Q: The target is a DUF732 domain-containing protein from Mycobacteriaceae, and the binder is a 93-residue minibinder. What surface does it cover?

Target: MLMSCVALTLIVAPSAHADSEDFVDYIASRGEATKGMEYEIIDLGQAICGMFQAGGTVDDVWDTLTQRNNAAWIVGSINYLCPDYLYLLD

Starting binder: SIKDGVKDRLEDIIDRLKEAGFPDSLVERFEDLLDKVDDGIDSGSPDAILALKKTLAKLTVQVRIEKIFEPPSPNKDKIFEDIEEIFELLAQA

Predicted complex (target, then binder):
Amino acid sequence: MLMSCVALTLIVAPSAHADSEDFVDYIASRGEATKGMEYEIIDLGQAICGMFQAGGTVDDVWDTLTQRNNAAWIVGSINYLCPDYLYLLD
Amino acid sequence: SIKDGVKDRLEDIIDRLKEAGFPDSLVERFEDLLDKVDDGIDSGSPDAILALKKTLAKLTVQVRIEKIFEPPSPNKDKIFEDIEEIFELLAQA
Repeated sequence: MLMSCVALTLIVAPSAHADSEDFVDYIASRGEATKGMEYEIIDLGQAICGMFQAGGTVDDVWDTLTQRNNAAWIVGSINYLCPDYLYLLD
Repeated sequence: SIKDGVKDRLEDIIDRLKEAGFPDSLVERFEDLLDKVDDGIDSGSPDAILALKKTLAKLTVQVRIEKIFEPPSPNKDKIFEDIEEIFELLAQA
């Protein structure tokens, strides 16, 4: 039943899955460790987006992160996972 | 009630963080959040609800970072399920 599959796909948001793969590739390209940790990387990126959704600033996220390259996580999360917050990078 | 649901989920998170060996400082931050739930929700203030959400969002990032390189586990999965349930409850508050 194609309608049932479409409904499940809409709930899961298939385009977000493709953006998630691109997010992992971006994080890896910035020298962060990604081997075998795709879901954990996506989960952290989505938690970062959760801070923006709750009204957090880039400084709030930067001060919370302890990654080797905090900027890569912030820029990557916004560009690939929550682009509604692109205005925060101006 | 929304308050009881939020508090029950936070208590479960706190217990699981202790069992999983998360730092005492992180456990204390969740305990501090638990102490603010009644006043935050009872205030009826959208700003107070947003403050609870903001604190929980920050703590979620900290939990993710703390064990980012450890494999998935049922205990860790349940912590994040509880967090998601709290956000859903706060959206109704």

A: A largely helical patch, where the target's Met37, Leu44, Ala47, Ile48, Met51 and Leu65 offer nonpolar surface alongside acidic Asp43 and Asp60. The binder meets it mainly with its third helix. All structures and outcomes here are computational predictions, plausible but not measured or verified by experiment.

Q: What happens when the binder's Lys58 goes to Leu and Gln62 to Tyr?

A: The design ranks far lower than the start. Lys58 originally lies against the target's Met51, and Gln62 against its Thr64. With both replaced, the model finds no reliable placement, and either mutation could be responsible.

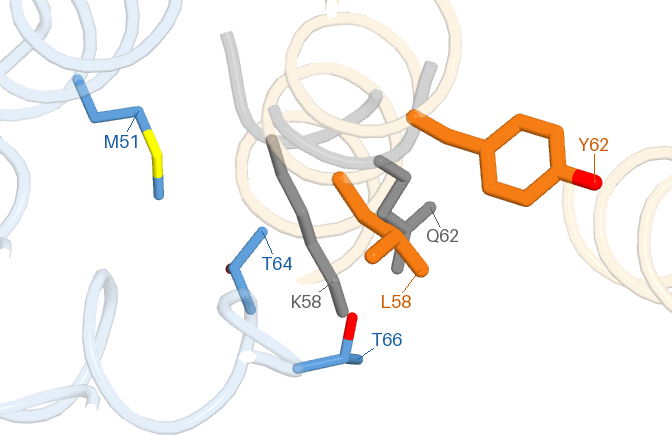
Lys58 to Leu and Gln62 to Tyr near target Met51, Thr64 and Thr66, with old side chains gray, new ones orange and target residues blue. Dashes in these pictures mark polar contacts in a single prediction; the text follows the consensus of the predictions, so the two can differ.

Q: And Gln62 to Lys?

A: Predicted affinity is essentially unchanged. Lysine rests on the target's Thr64 as glutamine does, suggesting that another long, flexible polar side chain serves equally well. The start remains the working design.

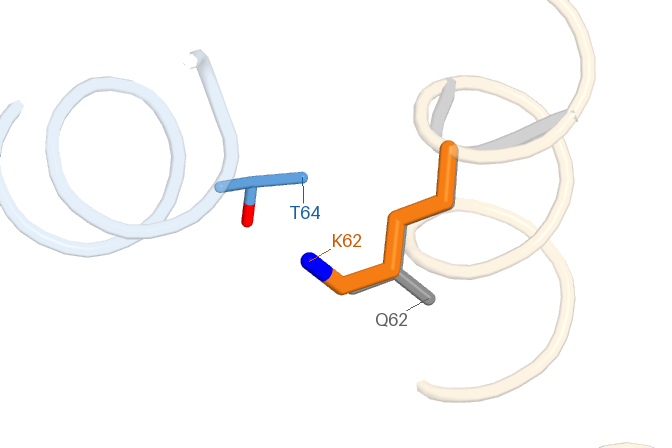
Gln62 to Lys beside target Thr64.

Q: What about Lys53 to Glu with Lys54 to Thr?

A: Predicted affinity falls sharply. The binder adopts a different pose: position 54 trades its salt bridge to the target's Asp60 for packing on Glu40 and Leu44, while position 53 goes from grazing Ala54 to grazing Gln67. Swapping positive charges for a negative one may suit this acidic target poorly.

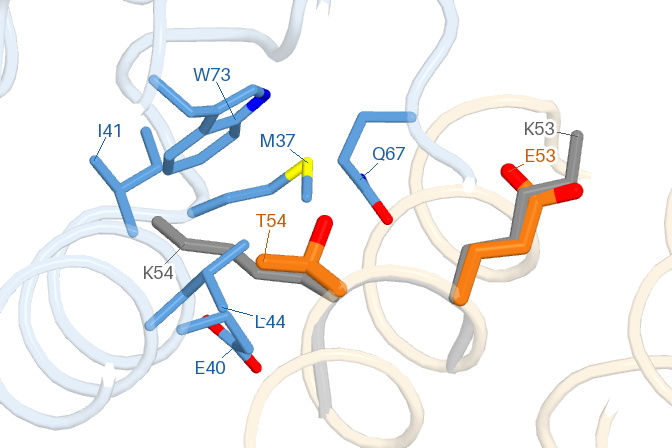
Lys53 to Glu and Lys54 to Thr near target Glu40, Leu44 and Gln67, with the old binder laid onto the new pose.

Q: How does Arg64 to Phe with Glu70 to Gln fare?

A: It is predicted to bind more weakly. Phenylalanine keeps arginine's packing on the target's Asp43 and Leu44 and adds Ala47, but cannot form the salt bridge to Asp43, which the binder's Lys67 picks up. Position 70 loses its faint touch on the target's Met37 and Glu40. The binder's Ile68 also shifts from Leu44 to Met37, which Phe69 leaves, so no single cause stands out.

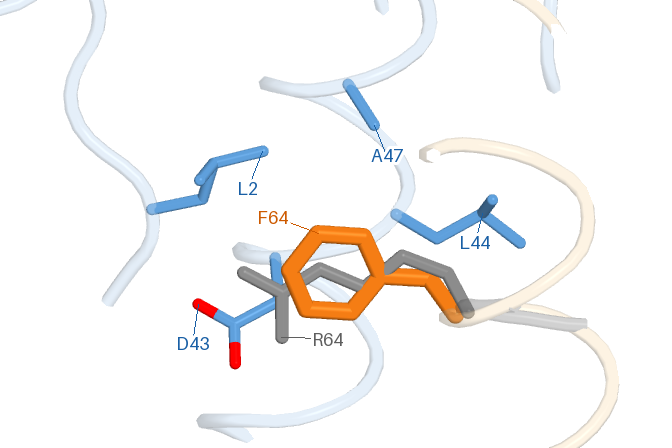
Arg64 to Phe beside target Asp43, Leu44 and Ala47.

Q: Suppose Gln62 goes to Ile and Arg64 to Tyr?

A: That ranks much lower, with no dependable pose. The mutations put a branched side chain where glutamine meets the target's Thr64 and remove the charge that pairs with its Asp43. Their effects cannot be separated.

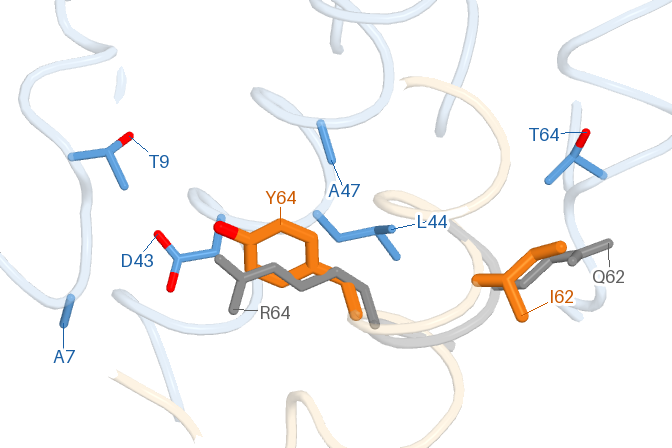
Gln62 to Ile and Arg64 to Tyr near target Asp43, Leu44, Ala47 and Thr64.

Q: What do Lys58 to Trp and Ile65 to Trp do?

A: They lower predicted affinity steeply and leave the complex uncertain. In the working design these positions sit against the target's Met51, Leu44 and Leu65, where two large rings may not fit.

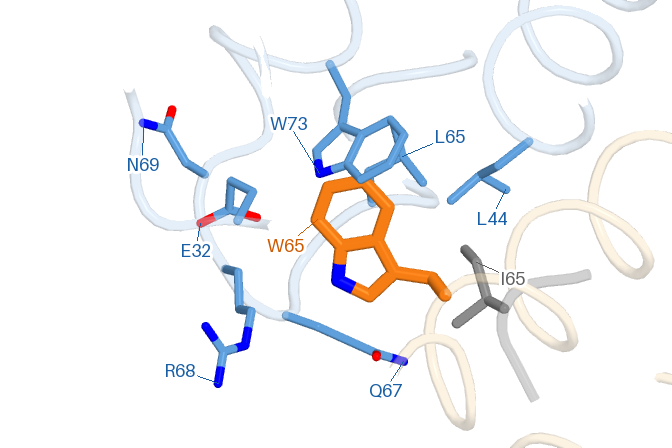
Ile65 to Trp near target Leu44, Leu65 and Trp73.

Q: And Lys53 to Glu alone?

A: It ranks far lower, and the model cannot settle on a pose. Lys53 only brushes the target's Ala54, so contacts do not explain this. Repulsion from an acidic target is one possibility.

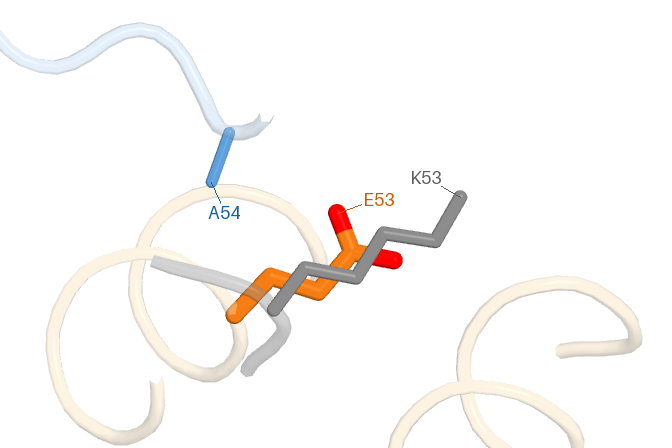
Lys53 to Glu beside target Ala54.

Q: How about Lys58 to Arg with Ile65 to Leu?

A: Predicted affinity falls. Arginine keeps the target's Met51 and adds Thr64, while the new leucine keeps the target's Leu44 and Leu65 and adds Gln67. The contacts give no reason for the decline: touching more is not necessarily fitting better.

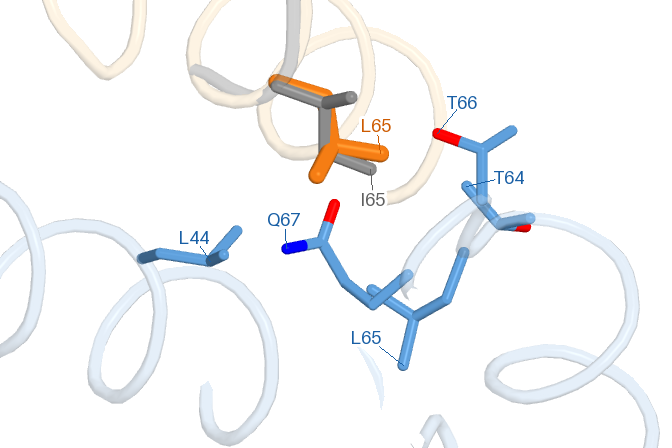
Ile65 to Leu near target Leu44, Leu65 and Gln67.

Q: What does Gln62 to Tyr do by itself?

A: The design is predicted to bind much more weakly, and has no trustworthy pose. This mutation alone could therefore account for the earlier result with Lys58 to Leu. Since glutamine and lysine both fit against the target's Thr64, the rigid ring is probably the difficulty.

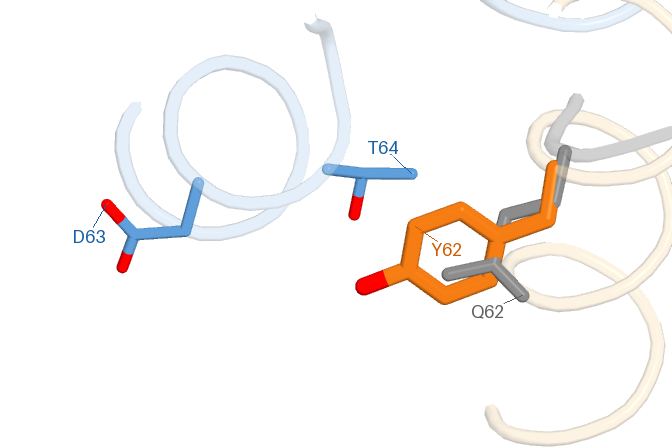
Gln62 to Tyr beside target Asp63 and Thr64.

Q: What about Leu50 to Gln with Asn75 to Glu?

A: Predicted affinity rises, and this becomes the working design. Where leucine simply leans on the target's Ala54, glutamine hydrogen-bonds to that residue's backbone. The binder's Pro72 also gains contact with the target's Glu40. Position 75 makes no lasting contact before or after. The hydrogen bond is a plausible cause, though neither mutation is isolated.

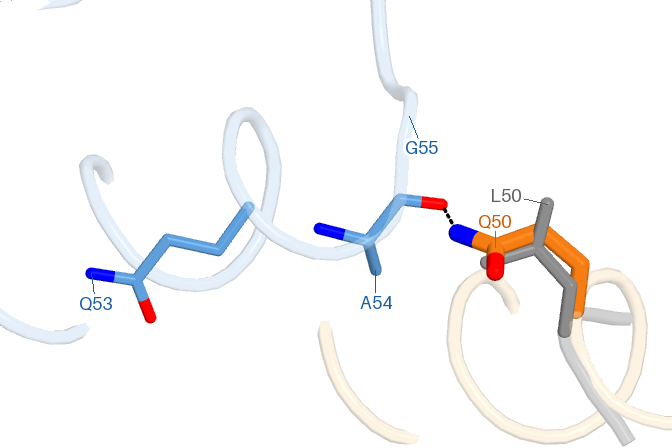
Leu50 to Gln near target Gln53, Ala54 and Gly55.

Q: From there, Arg64 to Tyr with Ile68 to Glu?

A: It ranks far below the working design, without a credible placement. Arginine's pairing with the target's Asp43 is removed, and a carboxylate replaces the isoleucine lying on its Leu44. A charge against that greasy side chain is likely costly, though tyrosine may contribute too.

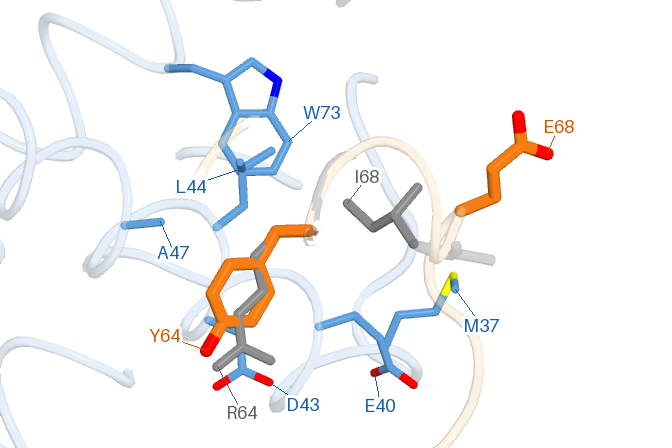
Arg64 to Tyr and Ile68 to Glu near target Glu40, Asp43 and Leu44.

Q: And Thr60 to Met with Val61 to Lys?

A: Predicted affinity drops a long way, and no convincing pose emerges. The binder's Thr60 hardly reaches the target's Ala47, but its Val61 nestles among Ala47, Ile48, Met51 and Thr64. Burying a long, charged lysine there seems the likelier problem.

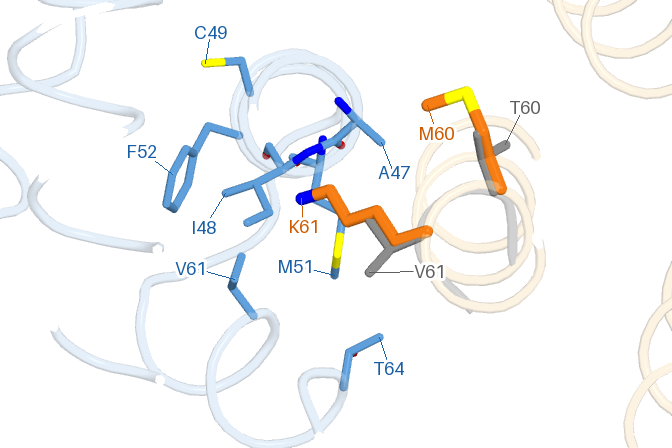
Thr60 to Met and Val61 to Lys near target Ala47, Ile48 and Met51, with the variant laid onto the earlier design's pose.

Q: What comes of Asp77 to Pro?

A: It ranks lower. Neither residue holds a contact with the target, but the binder's Pro72 leaves the target's Glu40 and Ile68 meets it instead. Proline may disturb the binder's fourth helix and the loop before it.

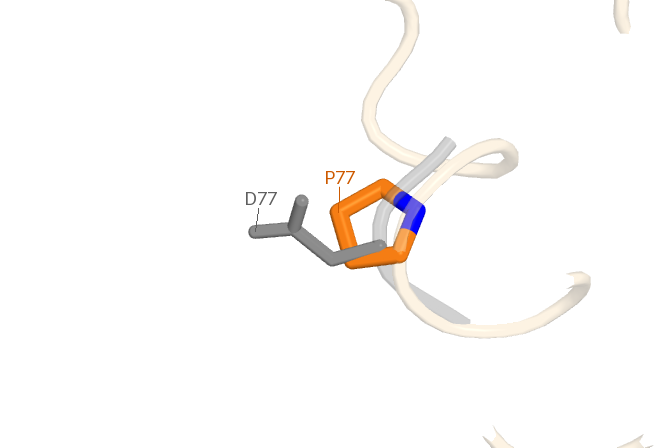
Asp77 to Pro, with no target residue close enough to be drawn.

Q: How does Arg64 to His with Ile68 to Phe compare?

A: It is predicted to bind more tightly, and both mutations enter the working design. Isoleucine rests on the target's Leu44, whereas phenylalanine also reaches Ala33, Met37, Glu40, Ile41 and Trp73. Histidine stays against Asp43 and Leu44 without the salt bridge, and the binder's Ile65 loses Leu44. Filling a mostly nonpolar hollow with a ring may outweigh those losses, but histidine's share is unknown.

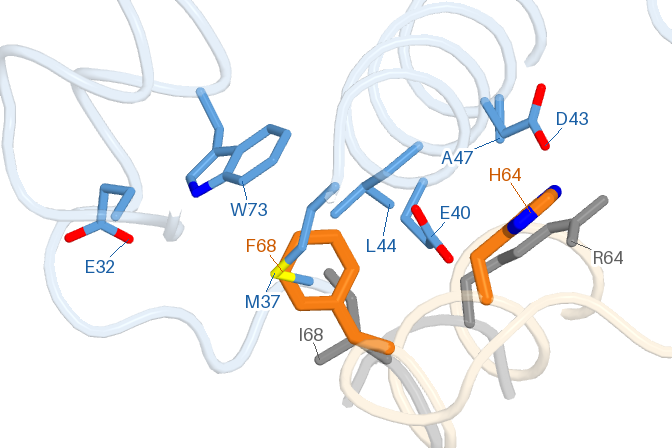
Arg64 to His and Ile68 to Phe near target Met37, Glu40, Asp43, Leu44 and Trp73.

Q: And Phe68 to Met with Phe80 to Trp?

A: The design ranks much lower. Methionine retains the target's Ile41, Leu44 and Trp73 but lets go of Ala33, Met37 and Glu40, suggesting it fills the hollow less well. Position 80 has no persistent target contact with either ring, though tryptophan could strain the binder's own fold.

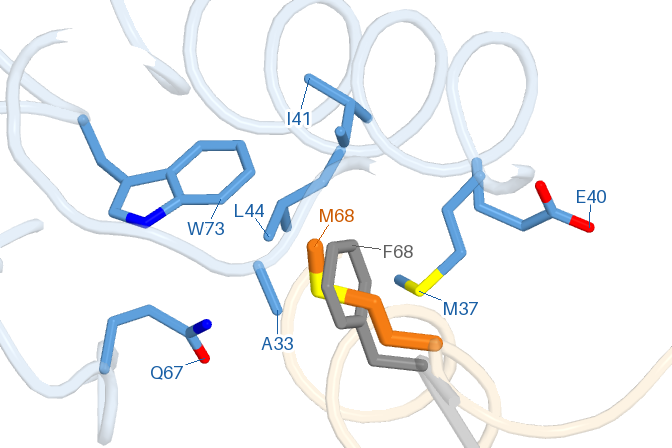
Phe68 to Met among target Ala33, Met37, Glu40, Ile41, Leu44 and Trp73.

Q: What about Lys76 to Asp?

A: Predicted affinity rises, making this the working design. Neither side chain stays in touch with the target, so contacts offer no explanation. Aspartate might stabilize the beginning of the fourth helix, where negative charge is often favorable.

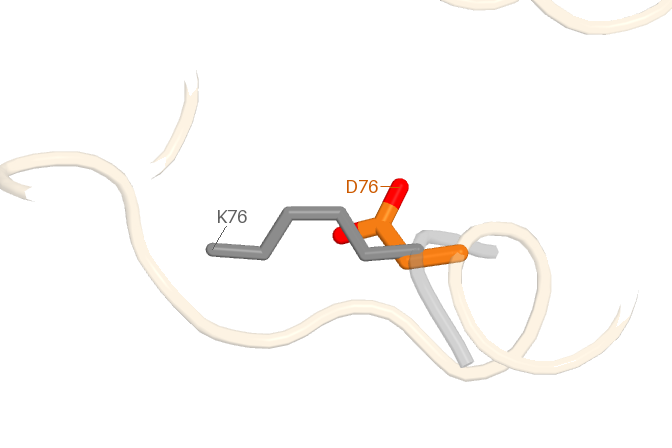
Lys76 to Asp, with no target residue near enough to be shown.

Q: Which design is best overall?

A: That one, carrying Leu50 to Gln, Arg64 to His, Ile68 to Phe, Asn75 to Glu and Lys76 to Asp. It ranks far higher than the start, and its interface is predicted with confidence.

Final binder: SIKDGVKDRLEDIIDRLKEAGFPDSLVERFEDLLDKVDDGIDSGSPDAIQALKKTLAKLTVQVHIEKFFEPPSPEDDKIFEDIEEIFELLAQA

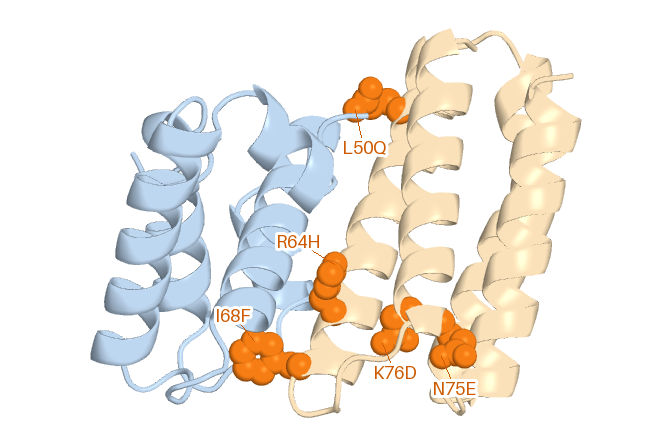
The final complex, target pale blue and binder pale orange, with side chains that differ from the start as orange spheres.

Q: So what does this target want from a binder?

A: The predictions favor a helix with compact nonpolar residues at its center: Ala57 and Val61 against the target's Met51, and Ile65 against its Leu65. They favor an aromatic ring at binder position 68, in the hollow by the target's Met37, Ile41, Leu44 and Trp73, with the binder's Phe69 also covering Met37.

Around that core, the favored binder residues are polar: Gln50 bonding to the backbone of the target's Ala54, Lys54 pairing with Asp60, Lys58 along Met51, glutamine or lysine at 62 on Thr64, and His64 over Asp43 and Leu44.

In the binder, the predictions argue against Glu53, Tyr62 and Pro77, each unfavorable alone. Less certainly, since these come only in pairs of mutations, they discourage charge at 61 or 68, methionine at 68, tryptophan at 58 or 65, and phenylalanine or tyrosine at 64.